# Reading an antibody interface with a DUF4258 protein, swap by swap

The target, a bacterial DUF4258 domain-containing protein: MGPMSPQKEQNVIDIIRSCVSRKSIFWTYHVSMRMAERFVPRQIIFASLDTYEIIESYPDDKYLPSYLIRAEHEEVVFHILFALDRDNDAVRIITTYTPSSEKWEADGRTRRKS

The starting binder, an antibody Fv: VH: QVQLQESGPGLVKPSETLSLTCTVSGFSVSSYYNHWVRQAPGKGLEWLGVIIDEEETIYNTPFTSRLTISVDTSKNQFSLKLSSVTAADTAVYYCARSVVMVIPHWGQGTLVTVSS VL: EIVLTQSPDFQSVTPKEKVTITCRASQSVGNQLHWYQQKPDQSPKLLIKHISTLRSGIPSRFSGSGSGTDFTLTINSLEAEDAATYYCQQARKLPMTFGQGTKLEIK

Computed backbone of the complex, before any changes:
């Protein structure tokens, strides 16, 4: 996890939003992700688009650059891990979940130190 | 405005099938988790199951052999059928909607009595 | 399945008093612990989600706390309209489960 400049961060969020709005998405989640705490309906991924905020960045990830997004819909905060797939002009959704209070501060933006 | 309304017969005979419909408005039934929850008179709340993304259902374990939850997107409705009912199935039945597994939107509830 | 045990089952309370209701889970539920209020002949009403986050429109006299397996709902200065049955609910694992309820009545 490394810091990004505000301009680079905004450029990445704009790319993610563009991919999502165009439905250029590879849905890579597994059936086990429908456990109670992990899954939001696909339509909520789209409905929350305007709330997307990068909270962690992994631009040097071994496979694809990835970004942890905080999103919100109807007072529900959840996280989405996106990988950018530039070659296919798309995003891959790796996982979604409701942030746990054991790992995240109350607003879901900052990891708690363990 | 998000609204949910249960409908169906208030009296069902033992061994028959309890059938309820939830009509929703203010949202598409296919875009959210849709739940059935019941409450026997004087008792607590019991989750029955959920339909996920129109394609998947998850039922509470005691009900897996008797319960069917289904959706009709053209009518913006989802339904419950509970087969082989007994007096123990007498309860107020609620339909409900959620984004995740915490439930902010509930129908008004409908009492179903199982009696001869 | 995760069993939630509330205490007390019933409490007679005086307006303006502080009321504490506890919920104990049979195994850790993380932050997936929520509270509902149900008044007679009404549907449950979500009060608090994820341990301590008040739903919009819920009075600030309500608060939630706890972690792991032990959780508390607090009403700091009880009002007559708070007479109801209160349920905790976990969503860590399906099936989601509710506590048996705590009924509050006004003396």
């Amino acid at each position: 996890m490394g810091p990004m400049s505000p301009q680079k961060e905004q450029n990445v969020i704009d790319i993610i939003r563009s991919c999502v709005s165009r439905k250029s998405i590879f849905w890579t989640y597994h059936v086990s992700m429908r456990m109670a705490e992990r899954f939001v309906p696909r339509q909520i991924i789209f409905a929350s688009l305007d709330t997307y905020e990068i909270i962690e960045s992994y631009p040097d990830d071994k496979y694809l650059p990835s970004y942890l997004i905080r999103a919100e819909h109807e007072e529900v905060v959840f996280h989405i891990l996106f990988a950018l797939d530039r070659d296919n002009d798309a995003v891959r959704i790796i996982t979604t979940y409701t942030p746990s209070s054991e790992k995240w501060e109350a607003d879901g933006r900052t990891r708690r130190k363990s | 405005q998000v609204q949910l309304q249960e409908s169906g017969p208030g009296l069902v005979k033992p061994s028959e099938t309890l059938s309820l419909t939830c009509t929703v408005s203010g949202f598409s039934v296919s875009s959210y988790y849709n739940h059935w929850v019941r409450q026997a008179p004087g008792k607590g709340l019991e989750w029955l199951g959920v339909i996920i993304d129109e394609e998947e259902t998850i039922y509470n374990t005691p009900f897996t052999s008797r319960l069917t939850i289904s959706v009709d997107t053209s009518k913006n409705q989802f339904s419950l059928k509970l087969s082989s009912v007994t007096a123990a199935d007498t309860a107020v039945y609620y339909c409900a909607r959620s984004v995740v597994m915490v439930i902010p939107h509930w129908g008004q509830g409908t009492l179903v009595t199982v009696s001869s | 399945e995760i069993v939630l045990t509330q205490s007390p089952d019933f409490q007679s309370v005086t307006p303006k008093e502080k009321v504490t209701i506890t919920c104990r889970a049979s195994q850790s539920v993380g932050n997936q612990l929520h509270w509902y209020q149900q008044k007679p002949d009404q549907s449950p009403k979500l009060l608090i989600k994820h341990i301590s986050t008040l739903r919009s429109g819920i009075p600030s006299r309500f608060s939630g706390s706890g972690s792991g397996t032990d959780f508390t709902l607090t009403i700091n200065s009880l009002e007559a309209e708070d007479a109801a049955t209160y349920y905790c609910q976990q969503a860590r694992k399906l099936p989601m489960t509710f506590g048996q309820g705590t009924k509050l009545e006004i003396k």

The site takes in the target's helices and loop from His30 to Ile44, a strand-and-loop patch from His73 to Phe78, and the loop around Thr98. It mixes hydrophobic side chains with charged groups and exposed backbone.

HC and LC mark the binder's heavy and light chains, each numbered sequentially. At the start, HC Tyr32 and Tyr33 lie against target Ile44 and Phe39 respectively, HC Arg97 pairs with target Glu74, and HC Val99 and Val100 cover target Val76.

Every structure and binding outcome here is a computer prediction, with nothing measured. Each candidate is built on the best design so far, the incumbent, and compared with it.

## LC I51G

LC I51G leaves predicted affinity about the same. The isoleucine, in CDR-L2, only grazes target Ser101, and glycine makes no lasting contact. This side chain seems to contribute little, and the starting design remains the incumbent.

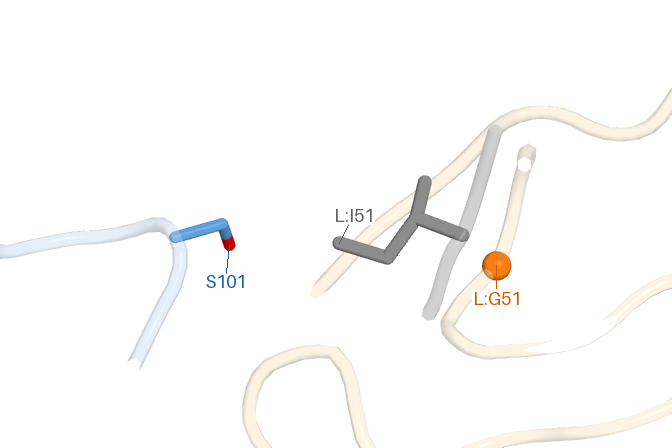
LC I51G beside target Ser101, with the old side chain in gray, the new one in orange and the target's residues in blue. These views use one predicted model apiece and draw its polar contacts as dashes; the description keeps to bonds found in a majority of the models.

## HC I52N/I58Y

The predicted effect of HC I52N/I58Y is positive. Neither CDR-H2 isoleucine has a steady hold on the target, whereas HC Asn52 rests against target Met33 and HC Tyr58 brushes target Met33 and Arg34.

Their neighbors engage too. HC Asp53 meets target Pro41 and hydrogen-bonds to the backbone of target Arg42, whose side chain forms a salt bridge with HC Glu54. The pair may help the whole loop settle, though neither swap can be credited alone. Both carry forward.

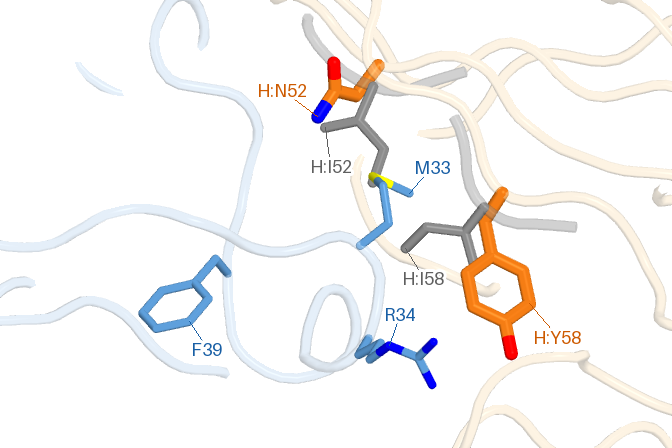
HC I52N/I58Y with target Met33, Arg34 and Phe39.

## HC E54H/R97H

With HC E54H/R97H, predicted affinity is far lower. In the incumbent, HC Glu54 forms a salt bridge with target Arg42, as does HC Arg97 in CDR-H3 with target Glu74. Histidine is mostly neutral and a poor substitute in either pairing. Lost charge attraction is a plausible cause, but the candidate has no reliable bound structure to inspect.

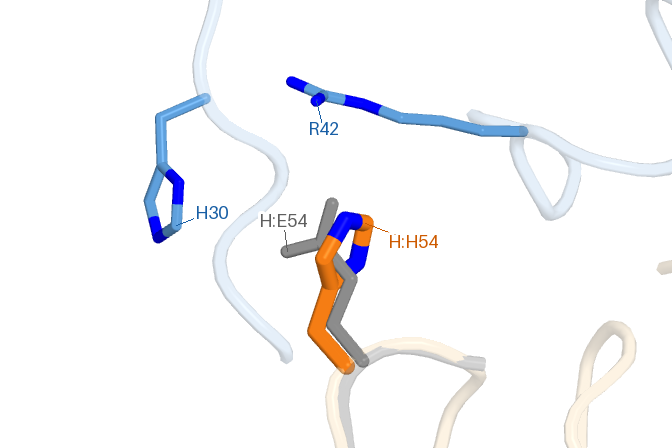
HC E54H overlaid on the incumbent's pose, near target His30 and Arg42.

## LC L94M

LC L94M has an essentially neutral predicted effect. Leucine in this CDR-L3 position touches target Met33 and Ala36, while methionine lies against target Arg34. One medium-sized hydrophobic side chain apparently serves as well as the other, and leucine stays.

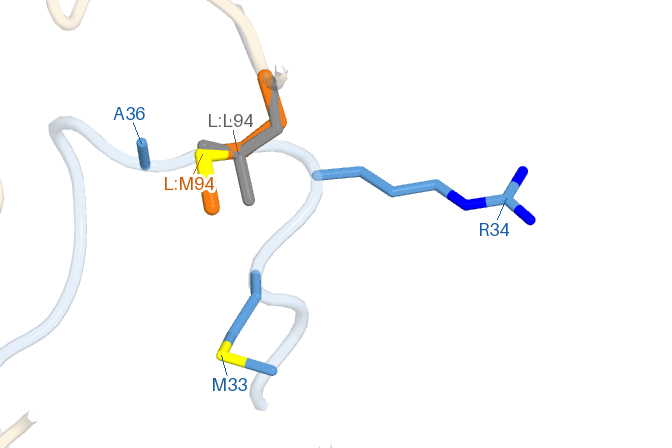
LC L94M among target Met33, Arg34 and Ala36.

## LC H50T

Predicted affinity hardly moves with LC H50T. The smaller threonine gives up the CDR-L2 histidine's contact with target Thr98. Elsewhere, LC Asn31 loses its hydrogen bond to the backbone of target Pro99, while HC Asp53 gains one to the backbone of target Gln43. These changes may offset each other, and the incumbent stands.

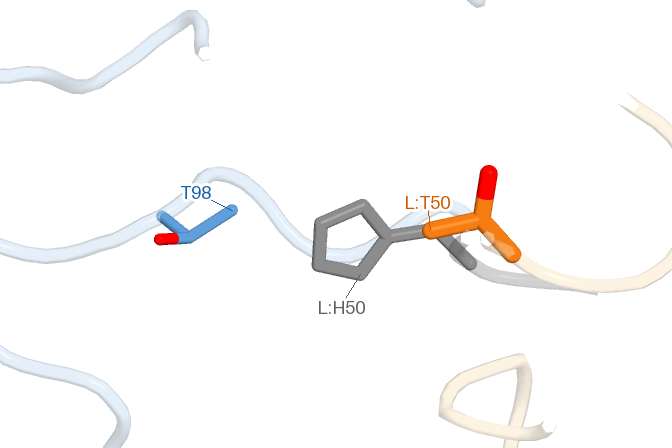
LC H50T next to target Thr98.

## HC N52F / LC L94F

Combining HC N52F / LC L94F has a strongly negative predicted effect. Both original residues sit against target Met33, and LC Leu94 also reaches target Ala36. Rigid phenyl rings could crowd this shared patch. However, the candidate cannot be placed on the target with confidence, and either swap could be responsible.

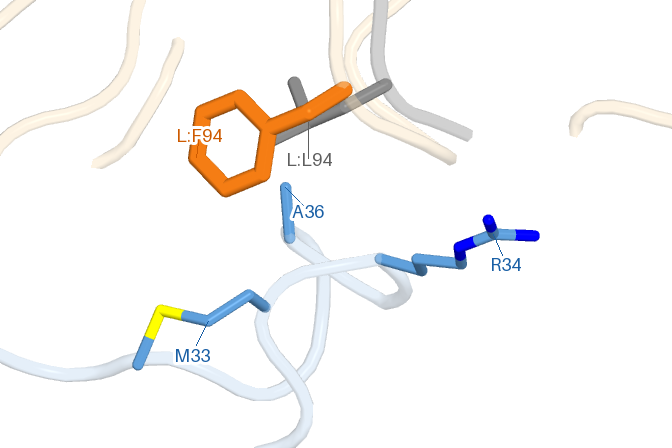
LC L94F with target Met33, Arg34 and Ala36.

## HC N52L

On its own, HC N52L lowers predicted affinity. Leucine contacts target Pro41 where asparagine contacts target Met33. HC Asp53 loses its hold on target Pro41 and the Arg42 backbone, and HC Tyr33 loses its hydrogen bond to the backbone of target Phe39.

Leucine is close to asparagine in shape but has no polar amide. The comparison suggests that a compact polar residue here helps its neighbors stay in position.

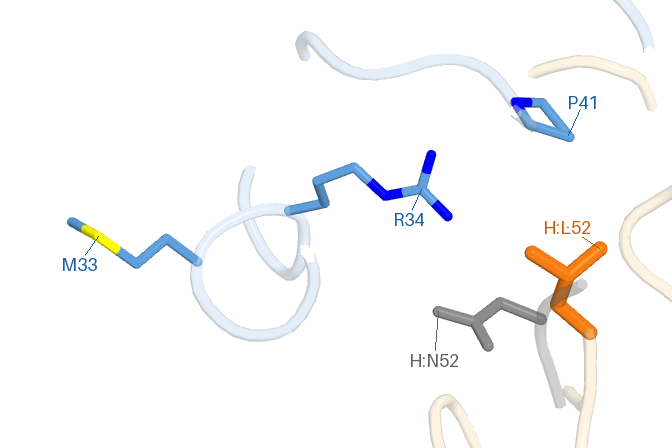
HC N52L near target Met33, Arg34 and Pro41.

## HC E56D / LC R55H

The predicted effect of HC E56D / LC R55H is negative. HC Glu56 in CDR-H2 skims target Val31, Ser32 and Met33, and the shorter aspartate skims only Met33. In CDR-L2, arginine and histidine alike make glancing contact with target Glu75, which even gains a salt bridge to LC Lys49. These contacts do not explain the decline.

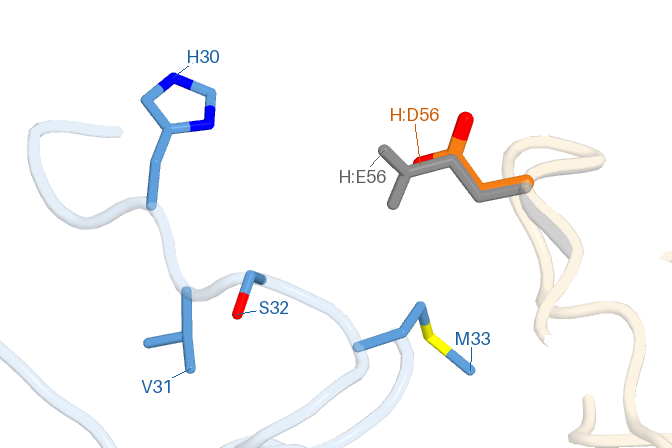
HC E56D alongside target His30, Val31, Ser32 and Met33.

## HC Y32D/Y33F

HC Y32D/Y33F gives much lower predicted affinity, with no dependable bound arrangement. In the incumbent's CDR-H1, HC Tyr32 lies on target Ile44 and hydrogen-bonds to target His73 and Glu74. HC Tyr33 touches target Met33 and Pro41 and bonds to the backbone of target Phe39.

Aspartate removes a ring and would put negative charge near target Glu74, while phenylalanine removes a hydrogen-bonding hydroxyl. Either change could contribute.

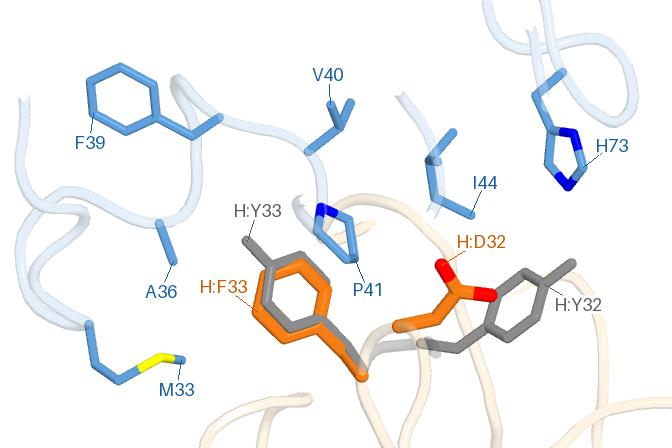
HC Y32D/Y33F overlaid on the incumbent's pose, with target residues including Phe39, Pro41, Ile44 and His73.

## HC Y33R/E54D

For HC Y33R/E54D, the predicted effect is sharply negative. Arginine replaces the ring beside target Met33 and Pro41 with a flexible, charged chain, and aspartate shortens the acid that reaches target Arg42. A poor match to nonpolar neighbors or a lack of reach might matter, but the modelled complex is too uncertain to tell.

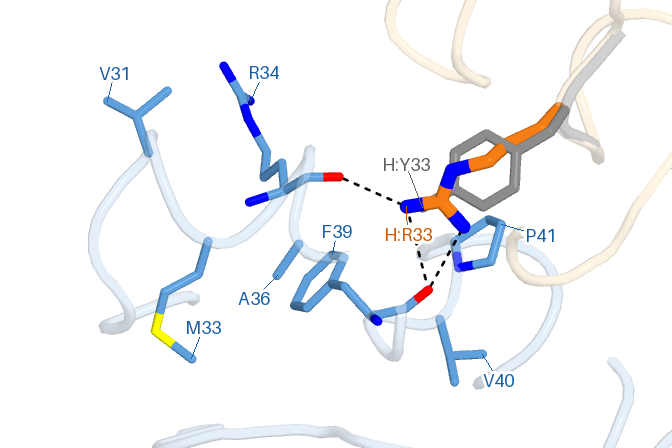
HC Y33R amid target residues including Met33, Phe39 and Pro41.

## HC R97S

The single swap HC R97S sends predicted affinity far lower and leaves no convincing binding geometry. Serine has neither the length nor the charge to reproduce arginine's salt bridge with target Glu74. This isolates HC Arg97 as important to the prediction, and its loss could be enough to explain the earlier HC E54H/R97H result.

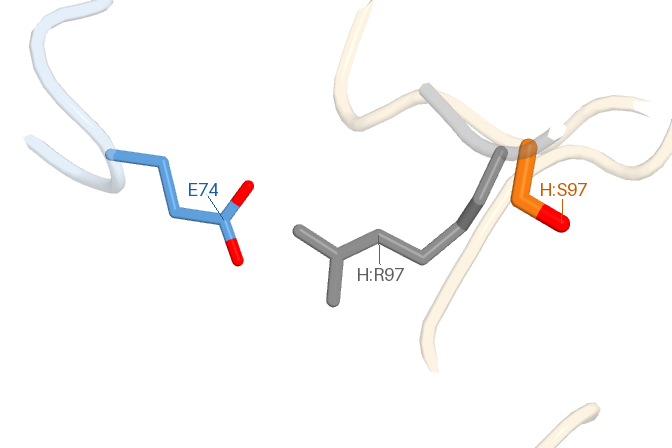
HC R97S opposite target Glu74.

## HC D53R/E54P

HC D53R/E54P leaves predicted affinity roughly level. HC Asp53's contacts with target Pro41 and the Arg42 backbone give way to an arginine lying against target Arg42, despite their like charges. Proline drops HC Glu54's salt bridge to that residue and finds no steady partner.

Elsewhere, HC Tyr33 picks up target Val40, and LC Ser56 loses a hydrogen bond to target Glu75. The contacts do not readily explain this tolerance, but they show that salt bridges can differ greatly in predicted value. The incumbent keeps both acids.

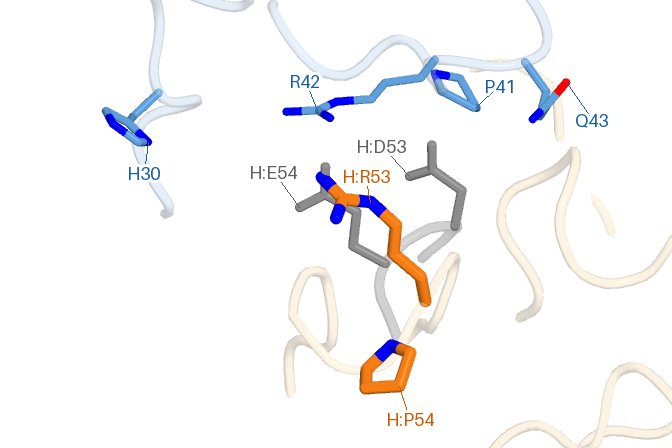
HC D53R/E54P with target His30, Pro41, Arg42 and Gln43.

## HC D53K / LC N31D

Predicted affinity is much lower for HC D53K / LC N31D, whose placement on the target is unresolved. Lysine brings positive charge to where HC Asp53 binds the backbone of target Arg42. In CDR-L1, aspartate cannot donate the hydrogen bond that LC Asn31 offers the backbone of target Pro99.

Arginine is tolerated at HC position 53 in the previous candidate, which casts some suspicion on the LC swap without isolating it.

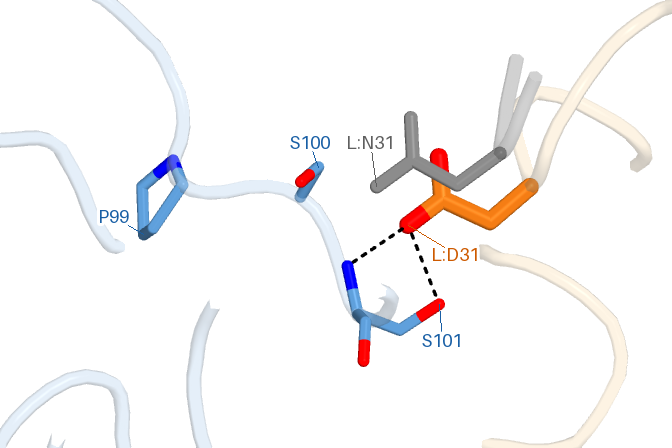
LC N31D beside target Pro99, Ser100 and Ser101.

## HC M101Q / LC Q32L

HC M101Q / LC Q32L has a strongly positive predicted effect. In CDR-H3, methionine touches target Ala36, whereas glutamine lies against target Phe39 and hydrogen-bonds to target Thr98. In CDR-L1, LC Gln32 has no stable partner in the incumbent, but leucine also reaches target Thr98. Threonine carries both a hydroxyl and a methyl group, so a polar partner alongside a nonpolar one plausibly suits it.

HC Tyr33 moves its hydrogen bond from the backbone of target Phe39 to that of Arg38, and HC Glu54 gains one to target His30. The gain comes even though HC Val99 leaves target Ile44 and LC Arg92 loses its salt bridge with target Glu37. Both swaps join the incumbent.

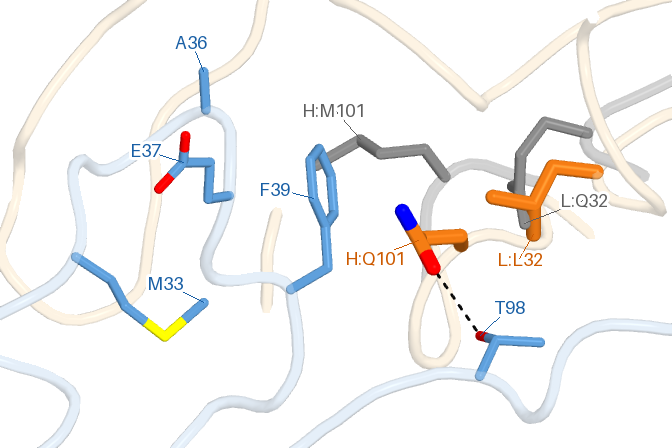
HC M101Q / LC Q32L with target residues including Ala36, Glu37, Phe39 and Thr98.

## HC Y33N

Predicted affinity is higher with HC Y33N. Tyrosine presses against target Arg38, Phe39 and Pro41 and bonds to the Arg38 backbone, while asparagine only brushes those residues. Meanwhile, HC Glu54 gains a salt bridge with target Arg38.

The smaller residue may leave room for that charge pair, so giving up direct contact can benefit a neighbor. This candidate becomes the incumbent.

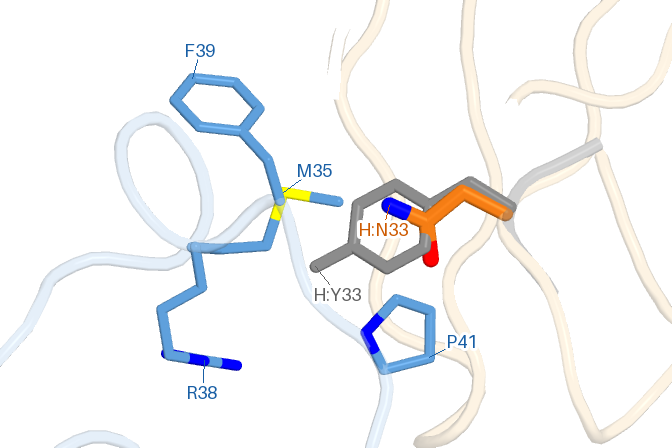
HC Y33N near target Met35, Arg38, Phe39 and Pro41.

## HC Y32K/V100S

The predicted effect of HC Y32K/V100S is heavily negative, and no trustworthy complex emerges. In the incumbent, HC Tyr32 covers target Ile44 and hydrogen-bonds to target His73, while HC Val100 in CDR-H3 nestles among target Val40, Val76 and Phe78. Charged lysine and small, polar serine probably cover these hydrophobic surfaces poorly, though their separate costs are unknown.

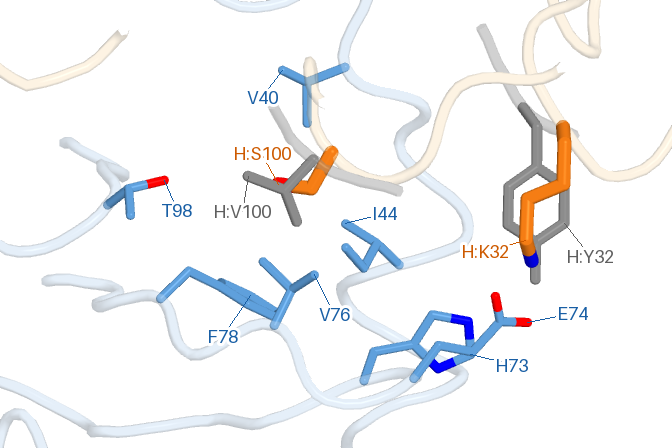
HC Y32K/V100S with target residues including Val40, Ile44, His73, Val76 and Phe78.

## HC V99L / LC N31S

HC V99L / LC N31S yields far lower predicted affinity. Leucine keeps the CDR-H3 valine's contacts with target His73, Glu74 and Val76 and adds Ile44. Serine stays against target Ser100 and Ser101 but lacks asparagine's bond to the Pro99 backbone.

The binder also shifts: HC Asn52 trades target Met35 for Met33 and Phe39, and HC Glu54 leaves target His30. Extra bulk, the missing hydrogen bond or both may displace it.

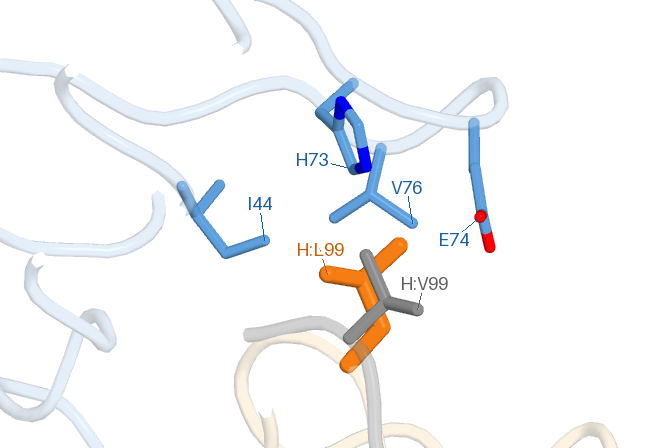
HC V99L among target Ile44, His73, Glu74 and Val76.

## HC N33A/N52W

With HC N33A/N52W, the predicted effect is strongly negative. Alanine, like asparagine, only grazes target Phe39 and Pro41. Tryptophan spreads across target Ala36, Phe39 and Pro41 in place of HC Asn52's contact with target Met35.

Some contacts appear elsewhere, but HC Tyr32 leaves target Ile44, and HC Asp53 and Glu54 lose their respective hydrogen bonds to the target's Arg42 backbone and His30. Although the swaps are not separated, this echoes HC N52L: a hydrophobic residue here seems to unsettle its neighbors.

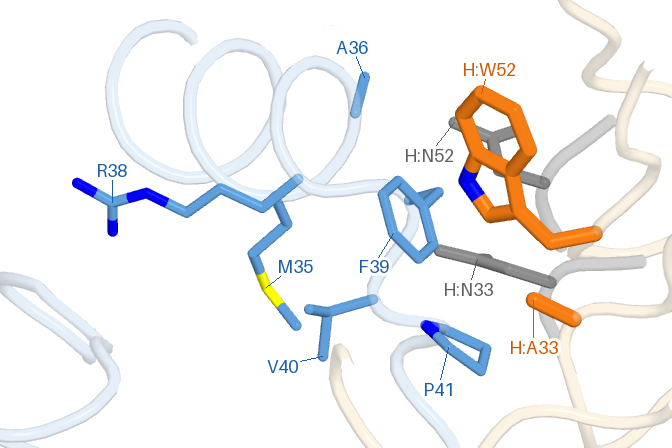
HC N33A/N52W with target residues including Met35, Ala36, Phe39 and Pro41.

## The best design: HC Y33N/I52N/I58Y/M101Q / LC Q32L

The top-ranked candidate: VH: QVQLQESGPGLVKPSETLSLTCTVSGFSVSSYNNHWVRQAPGKGLEWLGVINDEEETYYNTPFTSRLTISVDTSKNQFSLKLSSVTAADTAVYYCARSVVQVIPHWGQGTLVTVSS VL: EIVLTQSPDFQSVTPKEKVTITCRASQSVGNLLHWYQQKPDQSPKLLIKHISTLRSGIPSRFSGSGSGTDFTLTINSLEAEDAATYYCQQARKLPMTFGQGTKLEIK

Its predicted affinity is far higher than the starting design's, and its interface is modelled with confidence.

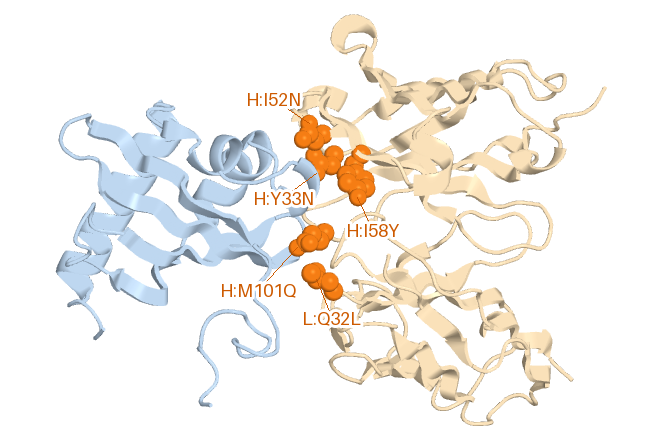
The whole final complex, with the target in pale blue, the binder in pale orange and side chains that differ from the start as orange spheres.

## What this target wants from a binder

The predictions favor a long, positive side chain facing target Glu74, supplied by HC Arg97. Nearby, they favor aromatic HC Tyr32 over target Ile44 and compact, hydrophobic HC Val99 and Val100 around target Val76, although that evidence comes from paired swaps.

At target Thr98, the preferred combination is polar HC Gln101 with nonpolar LC Leu32, while LC Asn31 donates a hydrogen bond to the adjacent target backbone. Along the target's Met35 to Arg42 stretch, small amides suit HC positions 33 and 52. In the best design, HC Tyr58 covers target Met35 and Ala36, and HC Glu54 and Glu56 pair with target Arg38.

LC positions 50, 51 and 94 each tolerate a substitution, as does the HC 53/54 pair in an earlier incumbent. The predictions argue against removing HC Arg97 or putting hydrophobic bulk at HC position 52. Less directly, they discourage charge at HC position 32, changes to HC Val99 or Val100, and loss of the amide at LC position 31.